Target, a DUF1937 domain-containing protein from Bacillota: MNQQPLGFVAFWKATDRWFCADDQTKQMFMEKLRSVMDEARAKGVQTFGNFDCSWSCEWRYFTFWLCPNIELLEETMRKLTEIGDINLFNVQHHYVGRRTAEEFVQ

Starting design, a 76-residue minibinder: SDKEKIRELERELIRLAIKGERLKRKPNKTPEDREEIERLKREMQELMDEIREIAGDDGPYGFFEYYFFYFMPIFR

Predicted complex (target, then binder):
Amino acid sequence: MNQQPLGFVAFWKATDRWFCADDQTKQMFMEKLRSVMDEARAKGVQTFGNFDCSWSCEWRYFTFWLCPNIELLEETMRKLTEIGDINLFNVQHHYVGRRTAEEFVQ
Amino acid sequence: SDKEKIRELERELIRLAIKGERLKRKPNKTPEDREEIERLKREMQELMDEIREIAGDDGPYGFFEYYFFYFMPIFR
């Protein structure tokens, strides 16, 4: 059943590599990031904002997504890694889960 | 086209945000630095409003969610 929607939470913060990058590198990265996310949303990823959590934990931000299937999530994560959003310009910690309503209804 | 116009505005918004990030991180800000931060905030807000007017964002999770990741300190 590829209809199991996934919840995805990313906690993240920028790295020294980001802060030390020149303006053109930063500009190109942000444009690529917008394009990856536009494509993901067009394919059905829902995003629910970006939250500054630095006052409550050691991460700077977290985001929450709903993704319609694991294949799209894996594809999007691969593209984010390729442009440097993961492990180059940001460090991230991810949680992935399925909706509890599915478990409840069985 | 609307897509080309939005992308043009986004490029400028990103440019201002990168400048704003550097300025917000600067130690020992002068009064001139603080005035520039406020000017950048106003220019960025105008661009975001213009983009929203064209794009018709349907909620708080529009185009800016990842850009605000790097820009939010400038709005404080």
């Amino acid at each position: 059943m590829n209809q199991q929607p996934l919840g995805f939470v990313a906690f993240w913060k920028a790295t020294d590599r980001w802060f030390c990058a020149d303006d053109q590198t930063k500009q190109m990265f942000m444009e690529k990031l917008r394009s990856v996310m536009d494509e993901a949303r067009a394919k059905g990823v829902q995003t629910f904002g970006n939250f500054d959590c630095s006052w409550s934990c050691e991460w700077r931000y977290f985001t929450f997504w709903l993704c319609p299937n694991i294949e799209l999530l894996e594809e999007t994560m691969r593209k984010l890694t390729e442009i440097g959003d993961i492990n180059l310009f940001n460090v991230q910690h991810h949680y992935v889960g399925r909706r509890t309503a599915e478990e409840f209804v069985q | 086209s609307d897509k080309e116009k939005i992308r043009e505005l986004e490029r400028e918004l990103i440019r201002l945000a990168i400048k704003g990030e550097r300025l917000k991180r600067k130690p020992n800000k002068t009064p001139e630095d603080r005035e520039e931060i406020e000017r950048l905030k106003r220019e960025m807000q105008e661009l975001m409003d213009e983009i929203r007017e064209i794009a018709g964002d349907d909620g708080p999770y529009g185009f800016f969610e990842y850009y605000f990741f790097y820009f939010m300190p400038i709005f404080r």

The site on the target had a helical side, with Trp18, Phe19 and Met30 among polar residues such as Asp23, Lys26, Gln27 and Arg34. Beside it lay strands and loops bearing Trp12, Gly49, Asn50 and Tyr61. The binder laid its first helix along the helical side, while its aromatic-rich third helix reached toward the strands.

All structures and outcomes here were computed, so they are predictions of binding rather than measurements. Each step edited the template, the best design up to that point.

## Step 1: R7L/E10D/F69W

The binder's Arg7 and Glu10 both lay against the target's Arg34, Glu10 through a salt bridge, while Phe69 touched the target's Trp12 and Tyr61. The edits were predicted to weaken binding greatly, and no reliable pose emerged. The shorter aspartate may have fallen short of Arg34, or the tryptophan may have been too bulky.

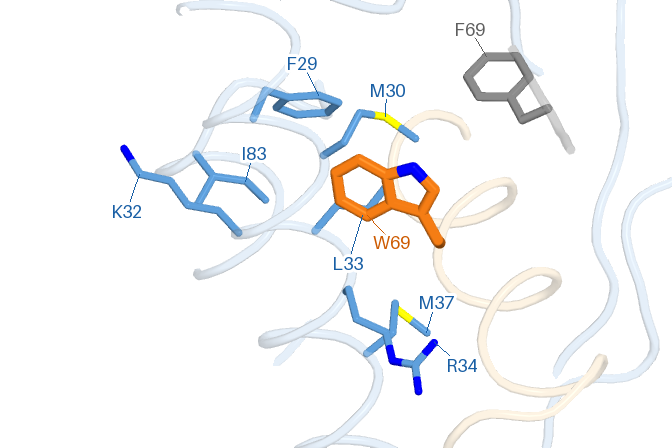
F69W overlaid on the earlier pose near target Met30, Leu33 and Met37, with the old side chain gray, the new one orange and the target blue. The close-ups each come from a single predicted structure, whose polar contacts are dashed; the description keeps to bonds found in a majority of the models.

## Step 2: F63W/Y70F

Phe63 rested on the target's Arg34, and Tyr70 on its Trp18 and Met30. Computed binding hardly moved, and the template stayed. Trp63 only grazed Arg34, while Phe70 met the target's Met30 and Leu33, suggesting that the tyrosine hydroxyl was dispensable.

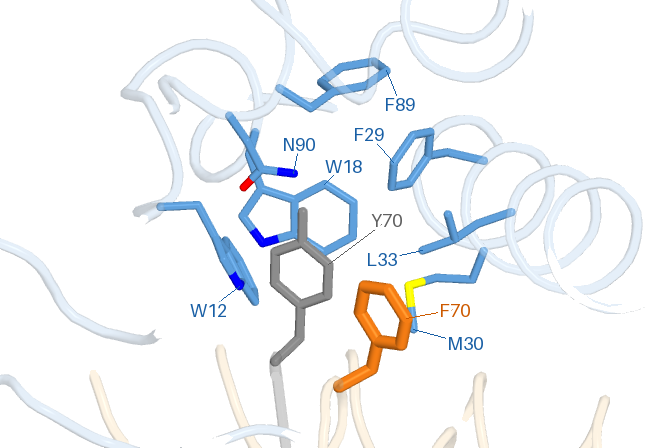
Y70F among target Trp18, Met30 and Leu33.

## Step 3: I18T/R25F

Ile18 sat against the target's Asp23, Lys26 and Gln27, and Arg25 against its Phe19. The variant was a far poorer predicted binder, with no dependable placement. Even polar side chains have greasy stems, and threonine may have covered them less well than isoleucine, though the edit at 25 could also be responsible.

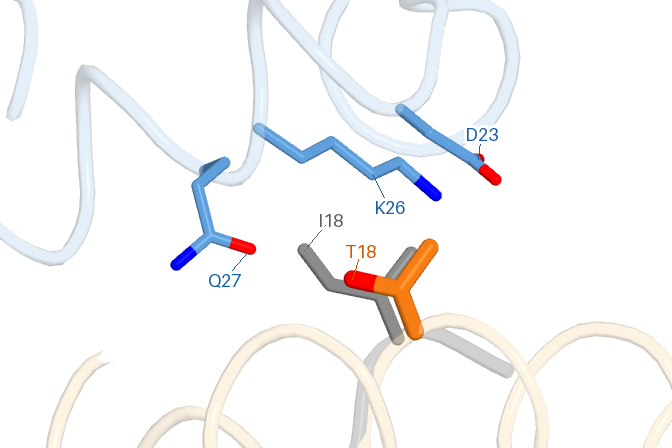
I18T overlaid on the earlier pose, beside target Asp23, Lys26 and Gln27.

## Step 4: R11K/F69R/Y70G

Arg11 formed a salt bridge with the target's Glu31. Phe69 covered the target's Trp12 and Tyr61, and Tyr70 its Trp18 and Met30. The result was about level by the score and was not kept.

The binder shifted: Lys11 lost the salt bridge, Arg69 found no lasting partner, and Gly70 made a backbone hydrogen bond with the target's Tyr61. New contacts from the binder's Phe63 and Tyr66 may have offset the loss of two rings.

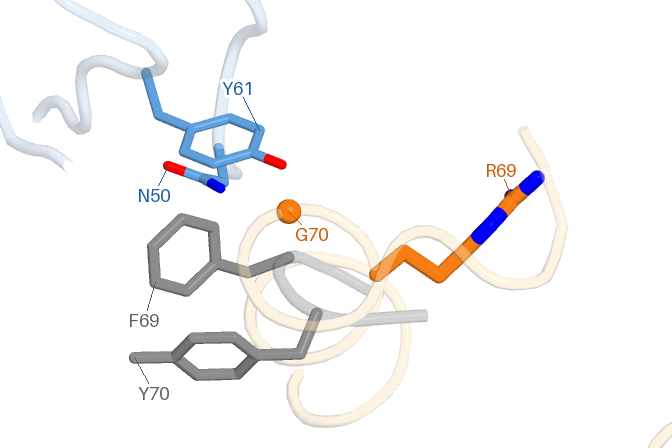
Y70G and F69R near target Asn50 and Tyr61, with the old binder overlaid on the new pose.

## Step 5: R22F/E65Y

Arg22 paired with the target's Asp23 and hydrogen-bonded to its Ala21 backbone. Glu65 paired with the target's Arg41 and bonded to its Thr47. Computed binding went down steeply, leaving no credible pose. Neutral rings cannot form salt bridges, so two lost charge pairs are a plausible cause.

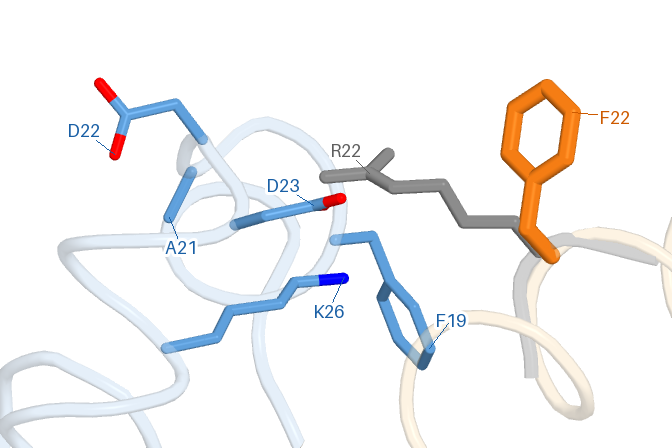
R22F overlaid on the earlier pose, near target Ala21, Asp23 and Lys26.

## Step 6: E21D/E65K

Glu21 hydrogen-bonded to the target's Trp18, touched its Phe19 and paired with its Lys26, while Glu65 paired with its Arg41. This design was far inferior by the score. The binder moved, and neither new residue held a contact. Aspartate probably lacked the reach at 21, and lysine brought a positive charge to a position that had faced an arginine.

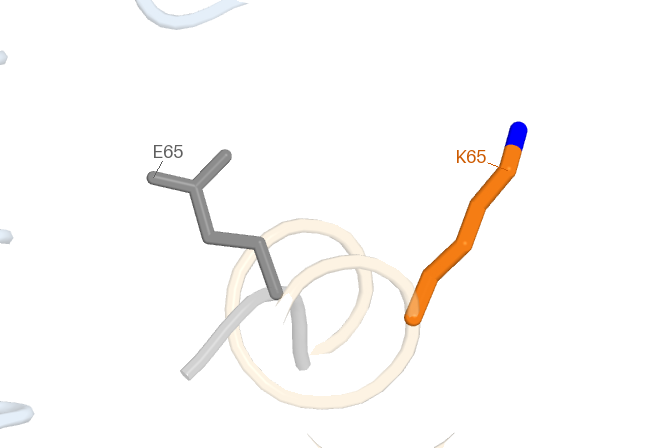
E65K, with the old binder overlaid on the new pose and no target residue near enough to draw.

## Step 7: I14V/E21I/G62A

Ile14 leaned on the target's Gln27 and Met30, Glu21 linked its Trp18 and Lys26, and Gly62 just brushed its Arg41. Predicted binding weakened sharply, and the complex could not be modelled with confidence. Isoleucine can make neither of the glutamate's polar bonds, a likely cost, and valine offered less surface at 14.

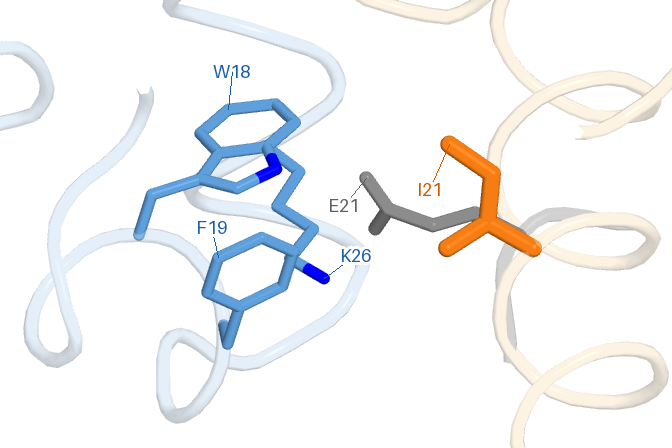
E21I overlaid on the earlier pose, beside target Trp18, Phe19 and Lys26.

## Step 8: Y70P/F71R/P73Q

Tyr70 touched the target's Trp18 and Met30, Phe71 also met that Met30, and Pro73 skimmed the target's Tyr61. Computed binding went up, and all three edits entered the template.

Pro70 nestled against the target's Trp12, Asn50 and Tyr61, with a backbone hydrogen bond to the last. Arg71 lay among the target's Trp12, Trp18 and Phe29, formed a salt bridge with Asp85 and hydrogen-bonded to Asn90. Gln73 only grazed the target's Arg60. Arginine seems well suited to this pocket, since it can lie along aromatic rings while its tip reaches polar partners, but no edit was tested alone.

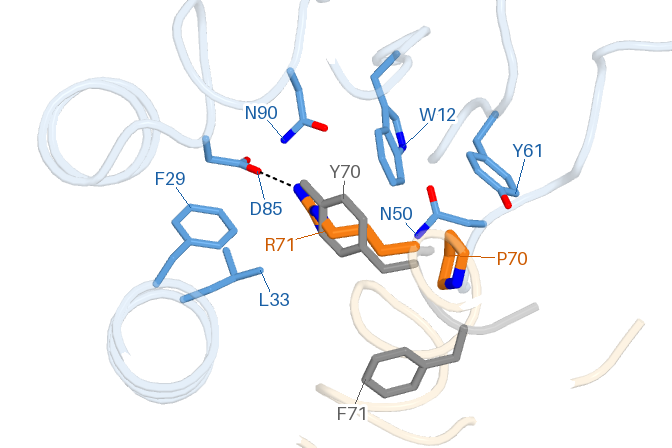
Y70P and F71R among target Trp12, Phe29, Tyr61, Asp85 and Asn90.

## Step 9: Y66R/Y67F/P70F

In the new template, Tyr66 touched the target's Met37, Gly49 and Thr63 and hydrogen-bonded with its Asn50 and Trp65. Tyr67 met the target's Leu33 and Met37, and Pro70 its Trp12, Asn50 and Tyr61. The variant was much inferior by the score and had no trustworthy pose. Replacing the well-connected Tyr66 with a flexible, charged chain was the most suspect change.

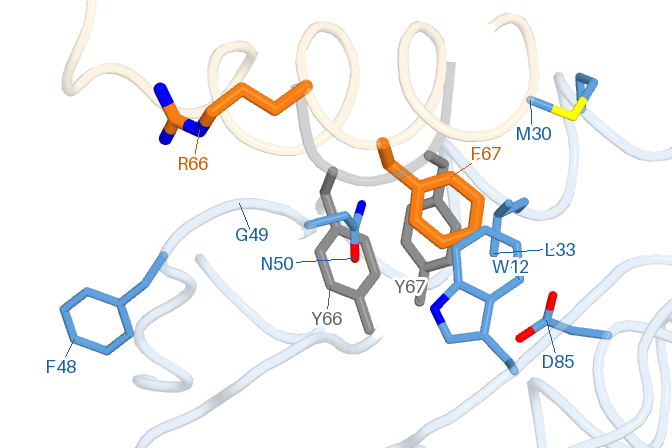
Y66R and Y67F near target Leu33, Gly49 and Asn50.

## Step 10: E65A/M72K

Glu65 now only brushed the target's Gly49 and Asn50, and Met72 rested on its Trp18. Computed binding fell heavily, with no convincing placement. Lysine may have put a charge where a nonpolar chain fitted, but these few contacts do not explain so large a drop.

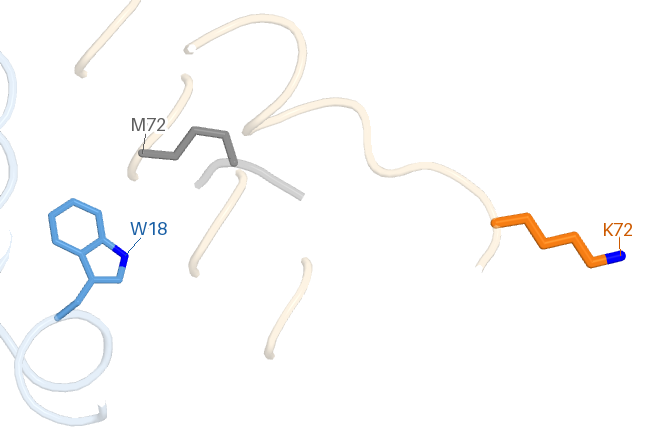
M72K overlaid on the earlier pose, beside target Trp18.

## Step 11: R22Y/R25F/P60E

Arg22 bonded to the target's Asp23 and Ala21, Arg25 lay on its Phe19, and Pro60 was in faint contact with its Arg41. The outcome was a much poorer predicted binder. In a shifted pose, Tyr22 and Glu60 held nothing steadily, and Phe25 merely grazed the target's Arg60. As in steps 3 and 5, rings seemed poor substitutes for these arginines.

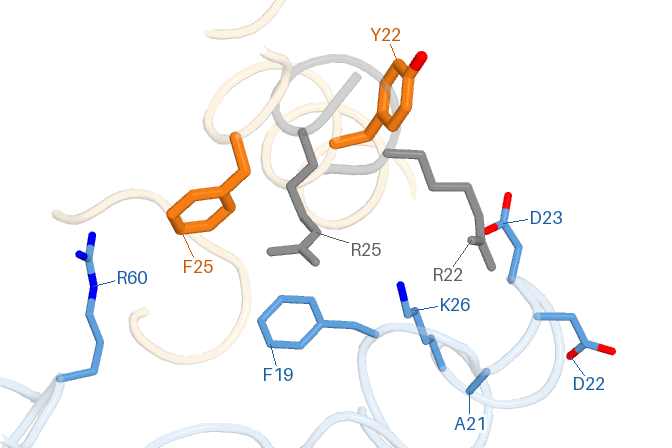
R22Y and R25F with target Phe19, Asp23 and Arg60.

## Step 12: P70F/M72F

Pro70 touched the target's Trp12, Asn50 and Tyr61, and Met72 its Trp18. Predicted binding was essentially unchanged, so the template stood. Phe70 kept the backbone bond but lost the target's Trp12, while Phe72 added its Met30, so a loss and a gain may have cancelled. Tolerance of Phe70 here also made it a less likely culprit in step 9.

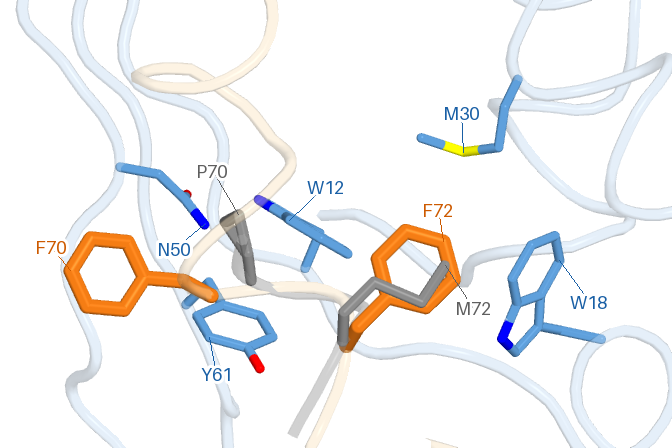
P70F and M72F with target Trp12, Trp18, Met30 and Tyr61.

## Step 13: G59E/P60E/F63W

Gly59 had no regular partner, Pro60 skimmed the target's Arg41, and Phe63 lay on its Arg34. The score did not separate the variant from the template, which was retained. Trp63 spread over the target's Met37, Arg41 and Thr47, and Glu59 grazed Arg41. Glu60 sat near the target's Asp38, where repulsion may have offset the broader contact.

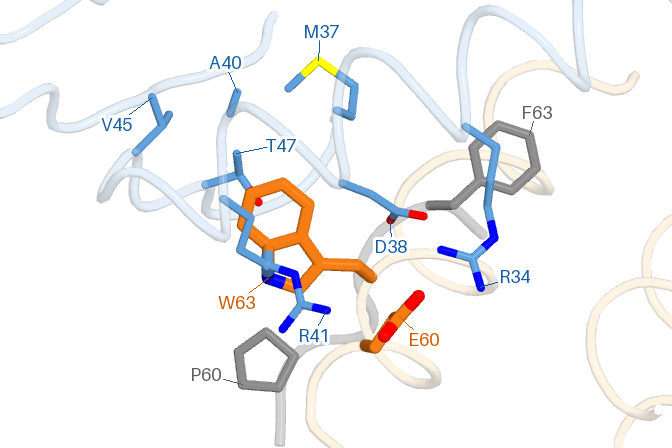
F63W and P60E near target Met37, Asp38, Arg41 and Thr47.

## Step 14: R25G/P70T/R76K

Arg25 covered the target's Phe19, Pro70 fitted against its Trp12, Asn50 and Tyr61, and Arg76 paired with its Asp52. These edits were predicted to weaken binding.

Lys76 kept the salt bridge, and Thr70 hydrogen-bonded with the target's Asn50 and Tyr61 but lost the proline's close packing. Gly25 touched nothing steadily, and the binder's Glu21 also left Phe19. Since even glycine at 70 was tolerated in step 4, uncovering the target's Phe19 may have mattered more.

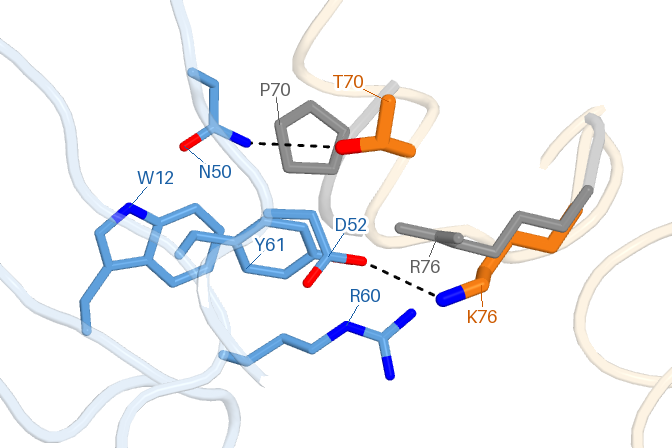
P70T and R76K with target Asn50, Asp52, Arg60 and Tyr61.

## Step 15: I14L/I18L/R25K

Ile14 and Ile18 together covered the target's Asp23, Lys26, Gln27 and Met30, and Arg25 its Phe19. Computed binding dropped a long way, and no reliable pose remained. All three swaps were chemically mild, which suggests that side-chain shape matters along this helix.

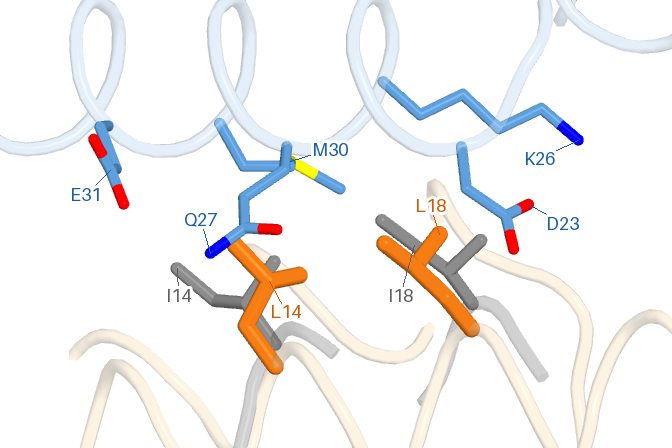
I18L and I14L beside target Lys26, Gln27 and Met30.

## Step 16: E21D/Y66H/R71E

Glu21 bonded to the target's Trp18 and Lys26, Tyr66 to its Asn50 and Trp65, and Arg71 to its Asp85 and Asn90. The design ranked far below the template by the score. Asp21 and Glu71 had no stable contacts, and His66 touched only the target's Gly49 and Asn50. Shorter side chains and a reversed charge had probably undone three anchors at once.

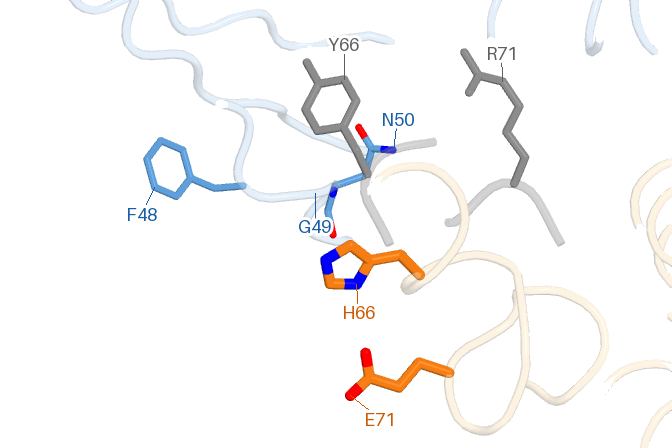
R71E and Y66H with target Phe48, Gly49 and Asn50, the old binder overlaid on the new pose.

## Step 17: Y67T/R71E/R76P

Tyr67 lay on the target's Leu33 and Met37, while Arg71 and Arg76 paired with its Asp85 and Asp52, respectively. This was a poorer predicted binder. The pose moved, leaving Thr67 with glancing contacts, Glu71 with just a backbone bond to the target's Tyr61, and Pro76 with no steady partner. Glutamate again seemed ill suited to a pocket holding an aspartate.

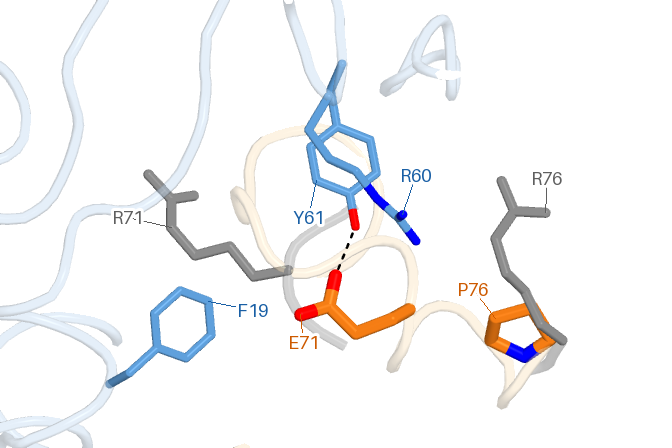
R71E and R76P with target Phe19, Arg60 and Tyr61, the old binder overlaid on the new pose.

## Step 18: Y67F/M72F

Tyr67 touched the target's Leu33 and Met37, and Met72 its Trp18. The pair was predicted to strengthen binding and became the template.

Phe67 extended its contacts to the target's Arg34 and Arg41. Phe72 covered the target's Trp18 and Met30, and Arg71 also reached Met30, although Arg76 lost its salt bridge. Fuller nonpolar packing probably explains the gain. Phe72 had made the same contacts in step 12 without a net benefit, so Phe67 may have contributed, but neither edit was isolated.

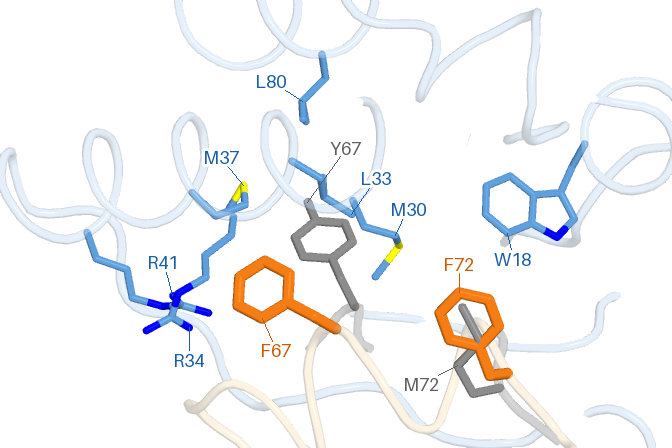
Y67F and M72F among target Trp18, Met30, Leu33 and Met37.

## Step 19: R15A/F63W

Arg15 made a backbone hydrogen bond with the target's Gln27, and Phe63 rested on its Arg34. Computed binding went down, and the edits were dropped.

Ala15 scarcely reached Gln27, while Trp63 lay on the target's Met37, Arg41 and Thr47. Tryptophan had been tolerated twice, which casts suspicion on R15A. However, the binder's Phe67 lost the target's Leu33 and Tyr66 lost its bond to Trp65, so crowding in this template was also possible.

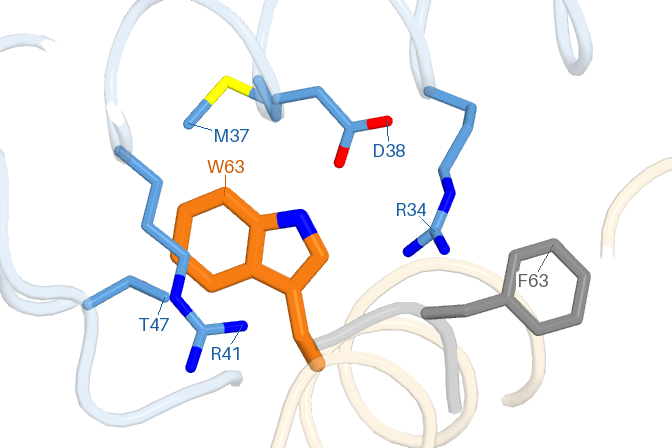
F63W near target Met37, Arg41 and Thr47, with the old binder overlaid on the new pose.

## The design and its target

The best design came from step 18. It carried Y67F/Y70P/F71R/M72F/P73Q, had a confidently modelled interface and was a better predicted binder than the start.

Final sequence: SDKEKIRELERELIRLAIKGERLKRKPNKTPEDREEIERLKREMQELMDEIREIAGDDGPYGFFEYFFFPRFQIFR

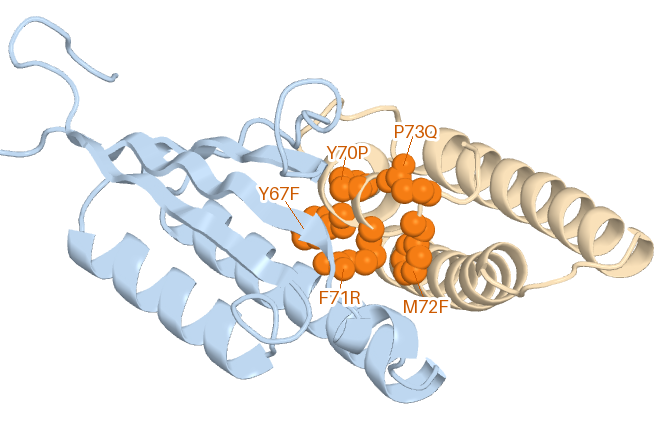
The final complex, with the target pale blue, the binder pale orange and the changed side chains as orange spheres.

Because edits came in groups, the preferences of single positions remain inferences. On the binder's first helix, the predictions favored keeping Ile14 and Ile18 over the target's Lys26, Gln27 and Met30, and a full-length glutamate at 21 to reach its Trp18 and Lys26. They also favored arginines at 22 and 25, facing the target's Asp23 and Phe19. Every variant that altered one of these five was a poorer predicted binder.

Around the third helix, the predictions favored Tyr66 for its hydrogen bonds to the target's Asn50 and Trp65, and phenylalanines at 67 and 72 for the nonpolar surface of its Leu33, Met37, Trp18 and Met30. Arginine at 71 suited the target's Trp18 and Asn90, while position 70 accepted proline or phenylalanine against the target's Tyr61. The changes to avoid, by these predictions, were shortened or reshaped side chains on the first helix, rings in place of its arginines, an acid at 71, lysine at 72, and replacement of Tyr66 or, for less clear reasons, Glu65.